The target is saccharopine dehydrogenase-like oxidoreductase.

Target sequence: MEINQRPYHLVVFGASGFTGQFVAEEVAREQVASGQSSSLPWAVAGRSREKLQRVLERAALKLGRPTLSSKVGIIICDVTNPASLDEMAKQAAIVLNCVGPYRFYGEPVVKACVENGTSCIDICGEPQTPLKH

Starting nanobody (each chain is numbered sequentially): QVQLVESGGGSVQPGESLRLSCQASGRFSLIIEMAWYRQAPGKQRELVARIAFGGGTAYGDSAWGRFTISRDNTRNTVYLQMTSLNVEDTAVYYCNGNALSLTPDGRLENYWGRGTQVTVSS

In silico complex, binder last:
């Protein structure tokens, strides 16, 4: 499926995690601020529909937008399940990967995105051991 | 679309400390990563430190152990705490932001501030 024909422009993967919930809130805030002409279809992804729904409901409350959770997609996806990663990547132009630690979980997400022509952006980051002399 | 404004530069003596700030502003963008670069006279611009939205950091060789990058996502502000400064740290320090446009043609773009001068001299 061509990138612009996919159901979502953006997917926040790991949106119920510590970092991912704030990424989802920030995306929601920017979509509300942009108004209708700038809104993009987007989704949150992770293992638990209930946790993802709570993240969206919290964002809706903070932003005063009760319909937010009905306008944002939910994708069930587990980083340990390659088929679920593939199914997520196929639906998105961009995946914001919030599943950490990146050293352990980043490669499968990147692989699924590359195989489906999806851009993958690492949001979490890990404290790196400095390159020492 | 994204504007970066540095502050906190100045003149100090060797061994002293200085804290730089960079505030990002803009609409329709998610700022994925913020960083500090520096350029001393006659040298190429080099990475000092970078920090991801989620808090992961990386440091250039010249900064390790002496500088600390931090980020306040609610203020879209990044800081660079510099300690044990020496004359070789004299440079213009630039804020850099890597931002994803939240538009149909969205892509990652890099934005640069105008820079702030740090001068270390006895």

Nothing here was tested in the laboratory: all structures and effects on binding are a model's predictions.

What happens when the binder takes Ala52→Phe and Phe53→Tyr, both in CDR2?

Prediction: The variant is superior by the score and becomes the parent sequence. Ala52 only grazed the target's Ile123, Cys124 and Gly125, whereas the larger Phe52 packs against them. Tyr53 still lies against target Val23 and Ile123, trades Phe22 for Thr19, and adds packing and a hydrogen bond with Glu26. Better filling and the new hydroxyl may both help, but their shares cannot be separated.

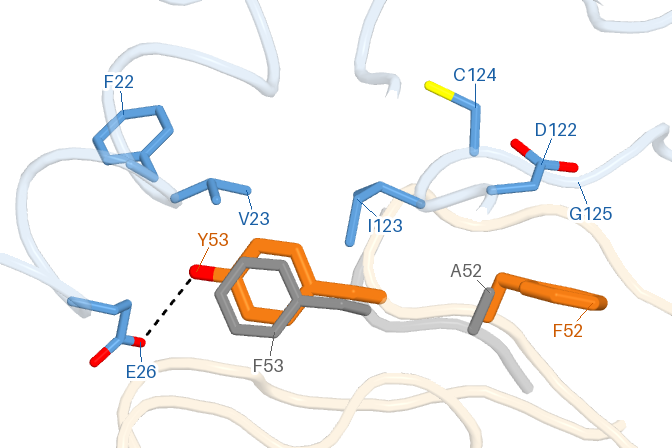
Ala52→Phe and Phe53→Tyr near target Phe22, Val23, Glu26 and Ile123 to Gly125, with old side chains gray, new ones orange and target residues blue. Throughout, dashed lines are the polar contacts of just the one model drawn; the text follows the consensus of the predictions, so the two can differ.

How does Thr57→Ala in the binder's CDR2 fare?

Prediction: The score is about level, so the parent sequence stays. Thr57 skimmed target residues Glu126 to Gln128, while Ala57 makes backbone hydrogen bonds with Glu126, Gln128 and Thr129. Binder Tyr53 and Leu102 lose some packing, which may offset the gain.

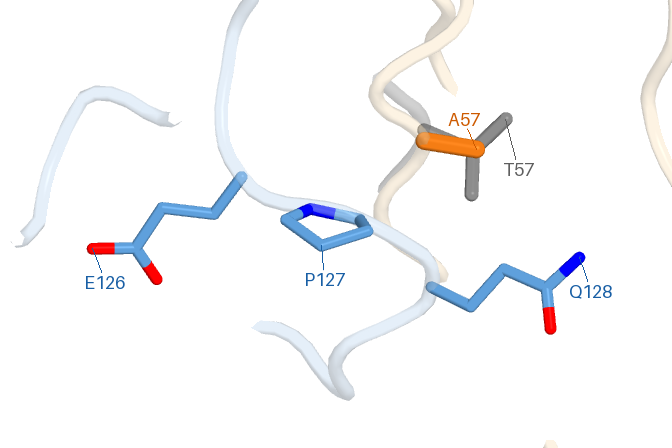
Thr57→Ala beside target Glu126, Pro127 and Gln128.

What does Ser101→Tyr do in the binder's CDR3?

Prediction: This variant is inferior by the score and is dropped. Ser101 hydrogen-bonded to target Glu30, but Tyr101 finds no lasting partner, and binder Ser29 loses its contacts with the same helix. The long aromatic side chain probably cannot put its hydroxyl where serine did.

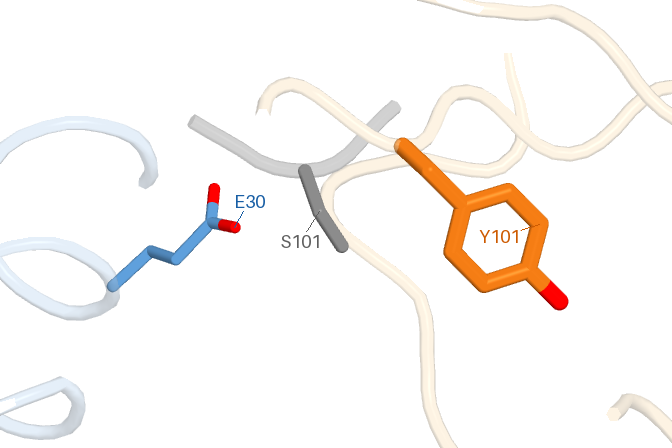
Ser101→Tyr with target Glu30.

What comes of Ala58→Asp in the binder's CDR2?

Prediction: By the score it is superior, and the swap is carried forward. Ala58 had no stable contact, and Asp58 only brushes target Gln128, so local contacts do not explain the gain. Farther away, binder Phe28 and Leu102 pick up contacts with target Glu30, while binder Ser29 lets go of that helix.

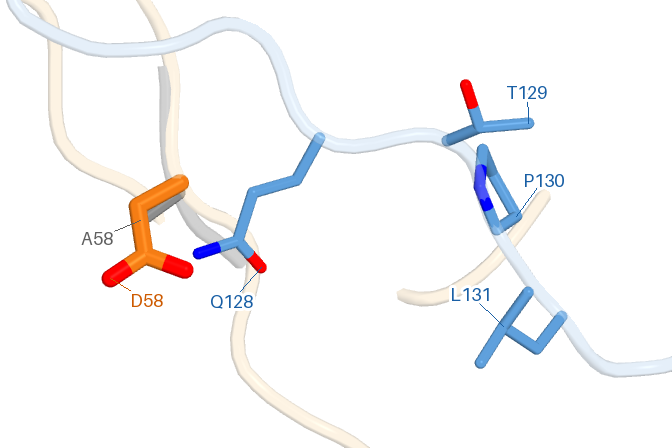
Ala58→Asp near target Gln128 to Leu131.

How does the binder respond to Thr103→Ser in CDR3?

Prediction: The result is inferior by the score, and Thr103 stays. Threonine lightly touched target His9 and Leu40, and serine is just as marginal against Glu30 and Leu40. CDR1 contacts shift, with binder Phe28 losing its hold on target Glu30 and Ser34. Threonine's branched side chain may help shape the loop.

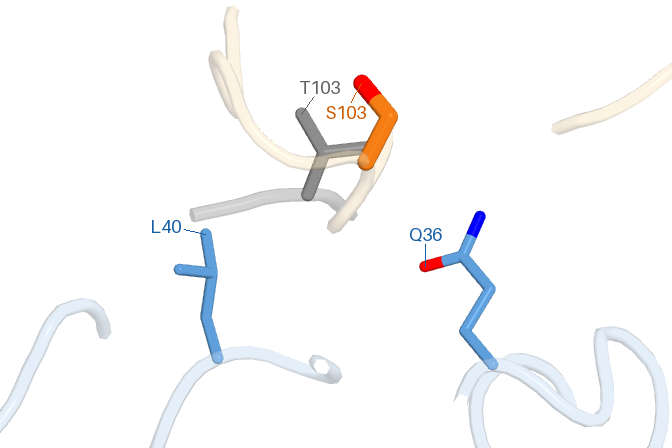
Thr103→Ser near target Gln36 and Leu40.

What follows from pairing Tyr53→Gly in the binder's CDR2 with Leu102→Tyr in CDR3?

Prediction: The pair is far inferior by the score and is discarded. Tyr53 had packed against target Thr19, Val23, Glu26 and Ile123, and Leu102 against Val27 and Glu30. The variant cannot be placed on the target with confidence, so its contacts are unknown. Removing one ring or adding the other could each be responsible.

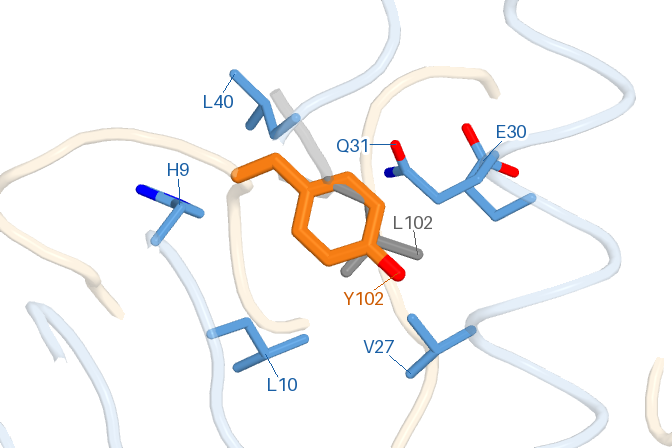
Leu102→Tyr among target His9, Leu10, Val27, Glu30, Gln31 and Leu40.

What is the effect of Phe28→Gly in the binder's CDR1?

Prediction: Superior by the score, this variant becomes the parent sequence. Gly28 keeps the backbone hydrogen bond to target Glu30 and gives up the ring's packing on Ala33 and Ser34. Next door, binder Arg27 gains a salt bridge with Glu30. The ring is evidently dispensable, and removing it may let the loop settle more favorably.

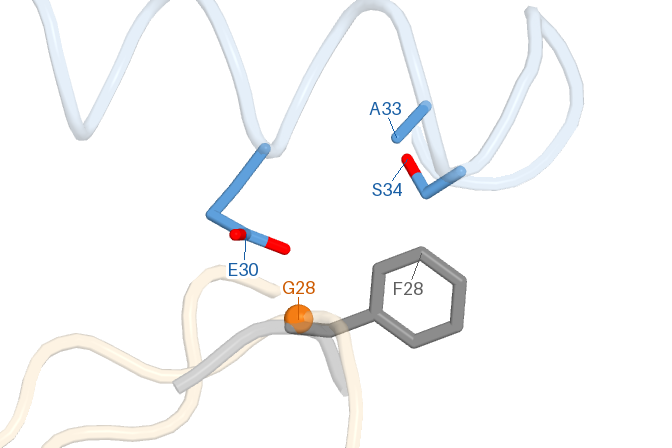
Phe28→Gly beside target Glu30, Ala33 and Ser34.

Where does Gly56→Asn in the binder's CDR2 lead?

Prediction: It leads to a variant that is inferior by the score, so Gly56 remains. Glycine made a backbone-to-backbone hydrogen bond with target Cys124, and asparagine bonds to that backbone through its side chain instead. The close main-chain approach that glycine allows seems to suit this loop better.

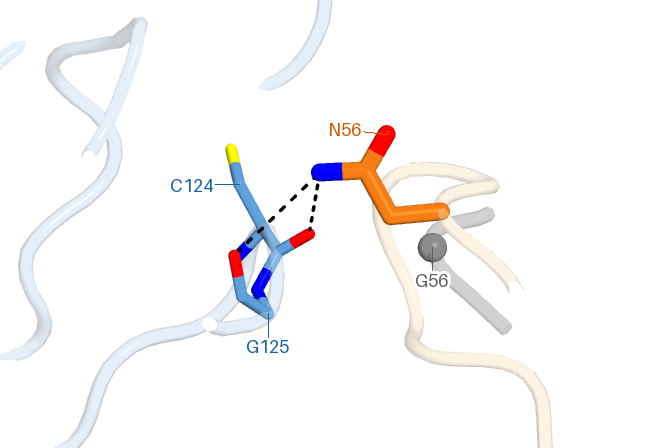
Gly56→Asn beside target Cys124 and Gly125.

And if the binder carries Gly56→Asn together with Thr103→Ser?

Prediction: The combination is inferior by the score, as each swap was alone, and is not kept. Asn56 again replaces the main-chain pairing with target Cys124, now packing on it too. Ser103 gains a backbone hydrogen bond to target His9, but binder Gly106 loses its own, and binder Leu100 and Pro104 lose packing.

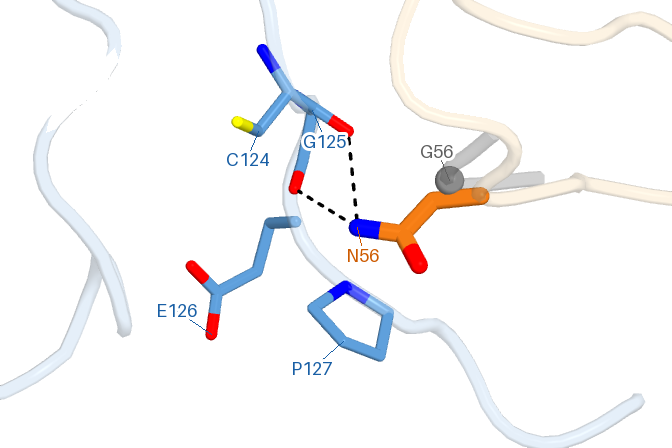
Gly56→Asn near target Cys124 to Pro127.

What does Asp105→Pro bring to the binder's CDR3?

Prediction: The score rates it inferior, and the parent sequence stands. Asp105 scarcely reached target His9, while Pro105 packs on Leu10 and Leu40. However, binder Pro104 loses its bond to target His9 and its packing on Pro41, and binder Leu100 leaves Leu10. A second consecutive proline may stiffen the loop into a less suitable shape.

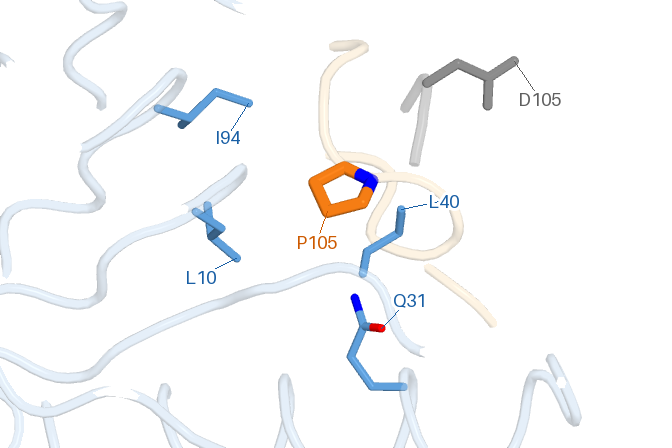
Asp105→Pro near target Leu10, Gln31, Leu40 and Ile94, with the old binder laid onto the new pose.

How does Gly106→Ala, also in the binder's CDR3, compare?

Prediction: Alanine is inferior by the score and is not adopted. The backbone of Gly106 hydrogen-bonded to target His9, whereas Ala106 merely grazes Ile94. Binder Leu100 and Pro104 also lose packing, suggesting that even a methyl group disturbs this turn.

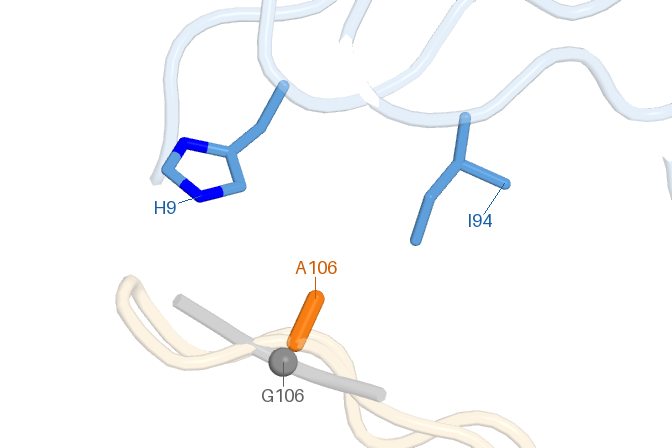
Gly106→Ala with target His9 and Ile94.

What happens with Phe52→Tyr and Tyr53→Arg in the binder's CDR2?

Prediction: This variant is far inferior by the score and is set aside. Tyr52 packs on target Cys124 and Gly125 just as phenylalanine did. Arg53 forms a salt bridge with target Glu26 and still meets Ile123, but loses the packing on Val23 and Glu26 and the hydrogen bond to the Phe22 backbone. The contacts point toward position 53, although neither swap is isolated.

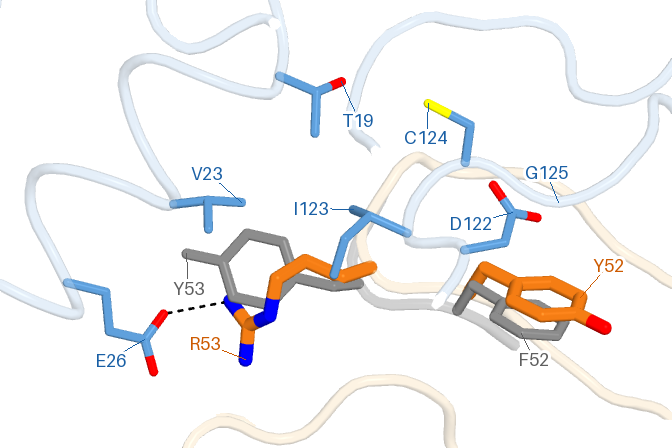
Phe52→Tyr and Tyr53→Arg near target Thr19, Val23, Glu26 and Asp122 to Gly125.

What does Leu30→Phe change in the binder's CDR1?

Prediction: By the score the variant is inferior, so Leu30 is retained. Leucine packed on target Glu26, and phenylalanine reaches Val23, Leu96 and Ile123 as well. Meanwhile binder Tyr53 loses its hydrogen bond to Glu26. The new ring may intrude on a patch that the tyrosine already uses.

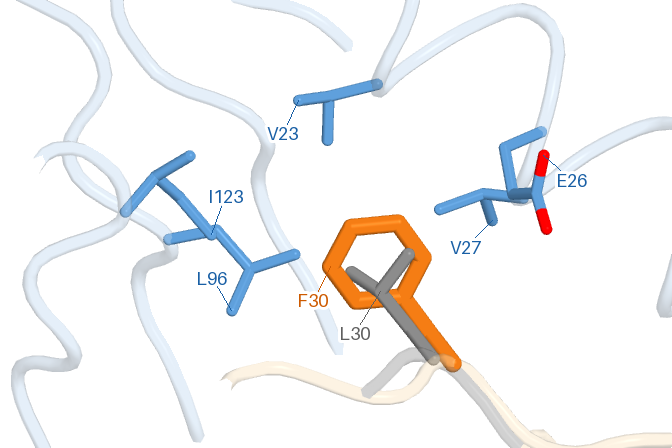
Leu30→Phe among target Val23, Glu26, Val27, Leu96 and Ile123.

How do Gly28→Leu in the binder's CDR1 and Asp58→Glu in CDR2 perform together?

Prediction: They leave the score about the same, and neither is carried forward. Leu28 keeps the backbone bond to target Glu30 and adds packing on Glu30 and Ser34, while binder Arg27 loses its salt bridge. These changes may cancel out. Neither acidic residue at binder position 58 has a lasting target contact.

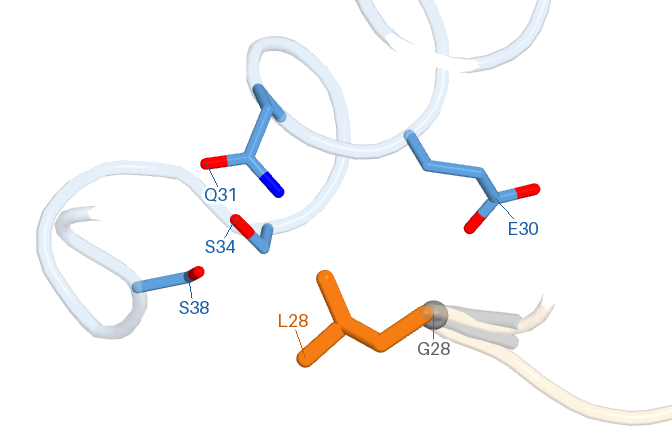
Gly28→Leu near target Glu30, Gln31, Ser34 and Ser38.

What results from Tyr53→Trp in the binder's CDR2 plus Leu100→Ile in CDR3?

Prediction: The outcome is far inferior by the score, and both swaps are dropped. Trp53 packs on target Phe22, Val23, Glu26 and Ile123 but makes neither of tyrosine's hydrogen bonds. Ile100 keeps target Leu96 and exchanges Leu10 for Ile94 and Ile121, while binder Leu102 loses its bond to Gln31. The missing hydroxyl is a plausible cause, though the CDR3 change may contribute.

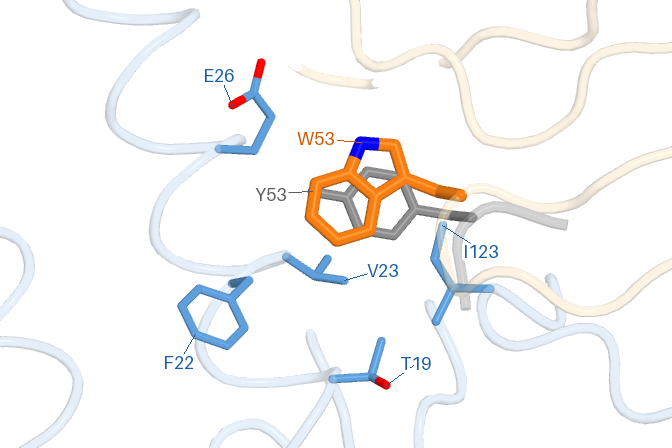
Tyr53→Trp against target Thr19, Phe22, Val23, Glu26 and Ile123.

What about Gly28→Pro in the binder's CDR1 with Leu108→Arg in CDR3?

Prediction: The pair proves inferior by the score, leaving the parent sequence unchanged. Proline has no backbone NH to donate, and Pro28 loses glycine's hydrogen bond to target Glu30. Arg108 still packs on target Ile121, but brings a charge to a hydrophobic contact. Binder Leu100 and Leu102 lose contacts too, and either swap could be at fault.

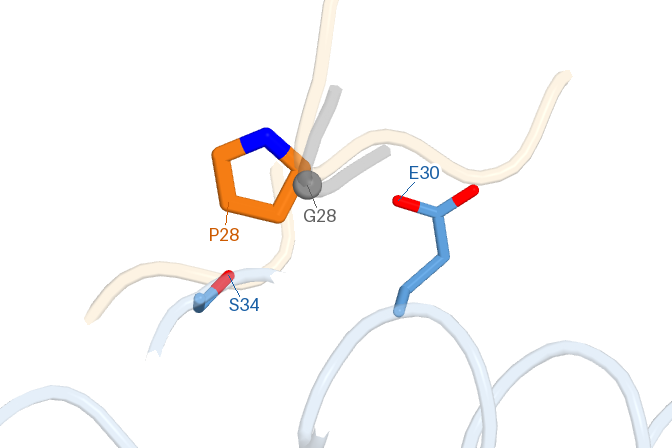
Gly28→Pro beside target Glu30 and Ser34.

How does Tyr53→Leu in the binder's CDR2 fare on its own?

Prediction: Leucine is far inferior by the score, and Tyr53 stays. Leu53 still packs on target Val23 and Ile123, but loses all contact with Glu26 and the bond to the Phe22 backbone. Several CDR3 contacts also disappear. This single swap suggests that hydrophobic packing alone cannot replace a ring tipped with a hydroxyl.

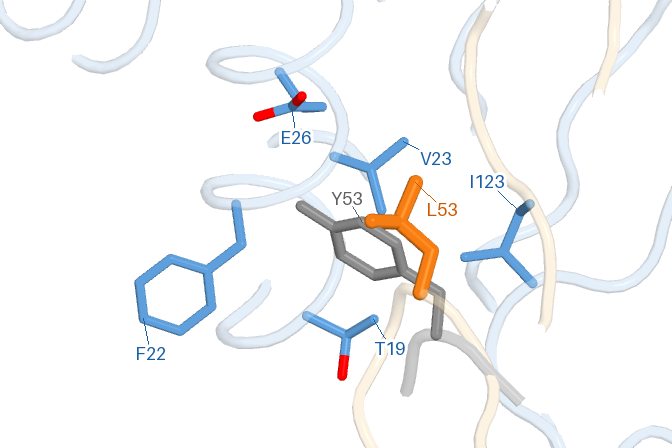
Tyr53→Leu near target Thr19, Phe22, Val23, Glu26 and Ile123.

What does Thr57→Trp do in the binder's CDR2?

Prediction: The variant is roughly even by the score and is not taken up. Thr57 only brushed target Pro127, whereas Trp57 packs against it. Since alanine also made little difference, this position appears tolerant of side-chain size.

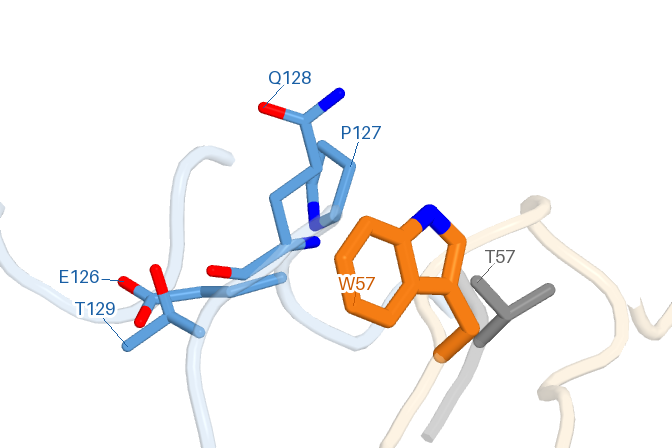
Thr57→Trp beside target Glu126 to Thr129.

The best design overall is the variant formed by Phe28→Gly, which also carries Ala52→Phe, Phe53→Tyr and Ala58→Asp. It is far superior to the starting nanobody by the score, and its interface is modelled with confidence.

Final sequence: QVQLVESGGGSVQPGESLRLSCQASGRGSLIIEMAWYRQAPGKQRELVARIFYGGGTDYGDSAWGRFTISRDNTRNTVYLQMTSLNVEDTAVYYCNGNALSLTPDGRLENYWGRGTQVTVSS

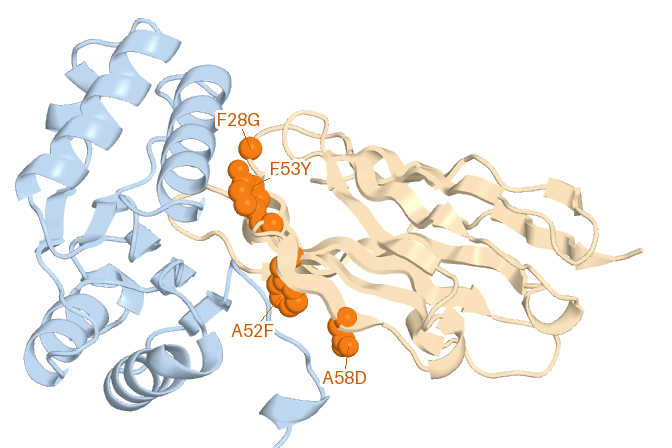
The whole final complex, with the target pale blue, the binder pale orange and side chains that differ from the start shown as orange spheres.

Against this target, the predictions favor above all a tyrosine at binder position 53, packing between target Val23 and Ile123 while hydrogen-bonding to Glu26 and the Phe22 backbone. Every variant that replaces it is far inferior, although only leucine was tried alone. Beside it, the favored CDR2 has aromatic Phe52 against target Cys124 and Gly125, with Gly54 and Gly56 pairing with the target's backbone. Position 57 is permissive, and Asp58 helps for reasons the contacts leave unclear.

In CDR1, the predictions favor a residue at binder position 28 whose backbone can bond to target Glu30, with glycine preferred to phenylalanine. Binder Arg27 adds a salt bridge there, Leu30 rests on target Glu26, and Ile32 covers Ile121 and Ile123. In CDR3, binder leucines 100, 102 and 108 supply aliphatic packing on target Leu10, Leu96, Val27, Leu40 and Ile121, while the backbones of Pro104 and Gly106 bond to His9.

The predictions argue against extra bulk at binder positions 30 and 101, replacing the glycines at 56 and 106, trimming Thr103 to serine, and putting proline at 105. Added packing tends not to pay when it costs the interface its existing hydrogen bonds.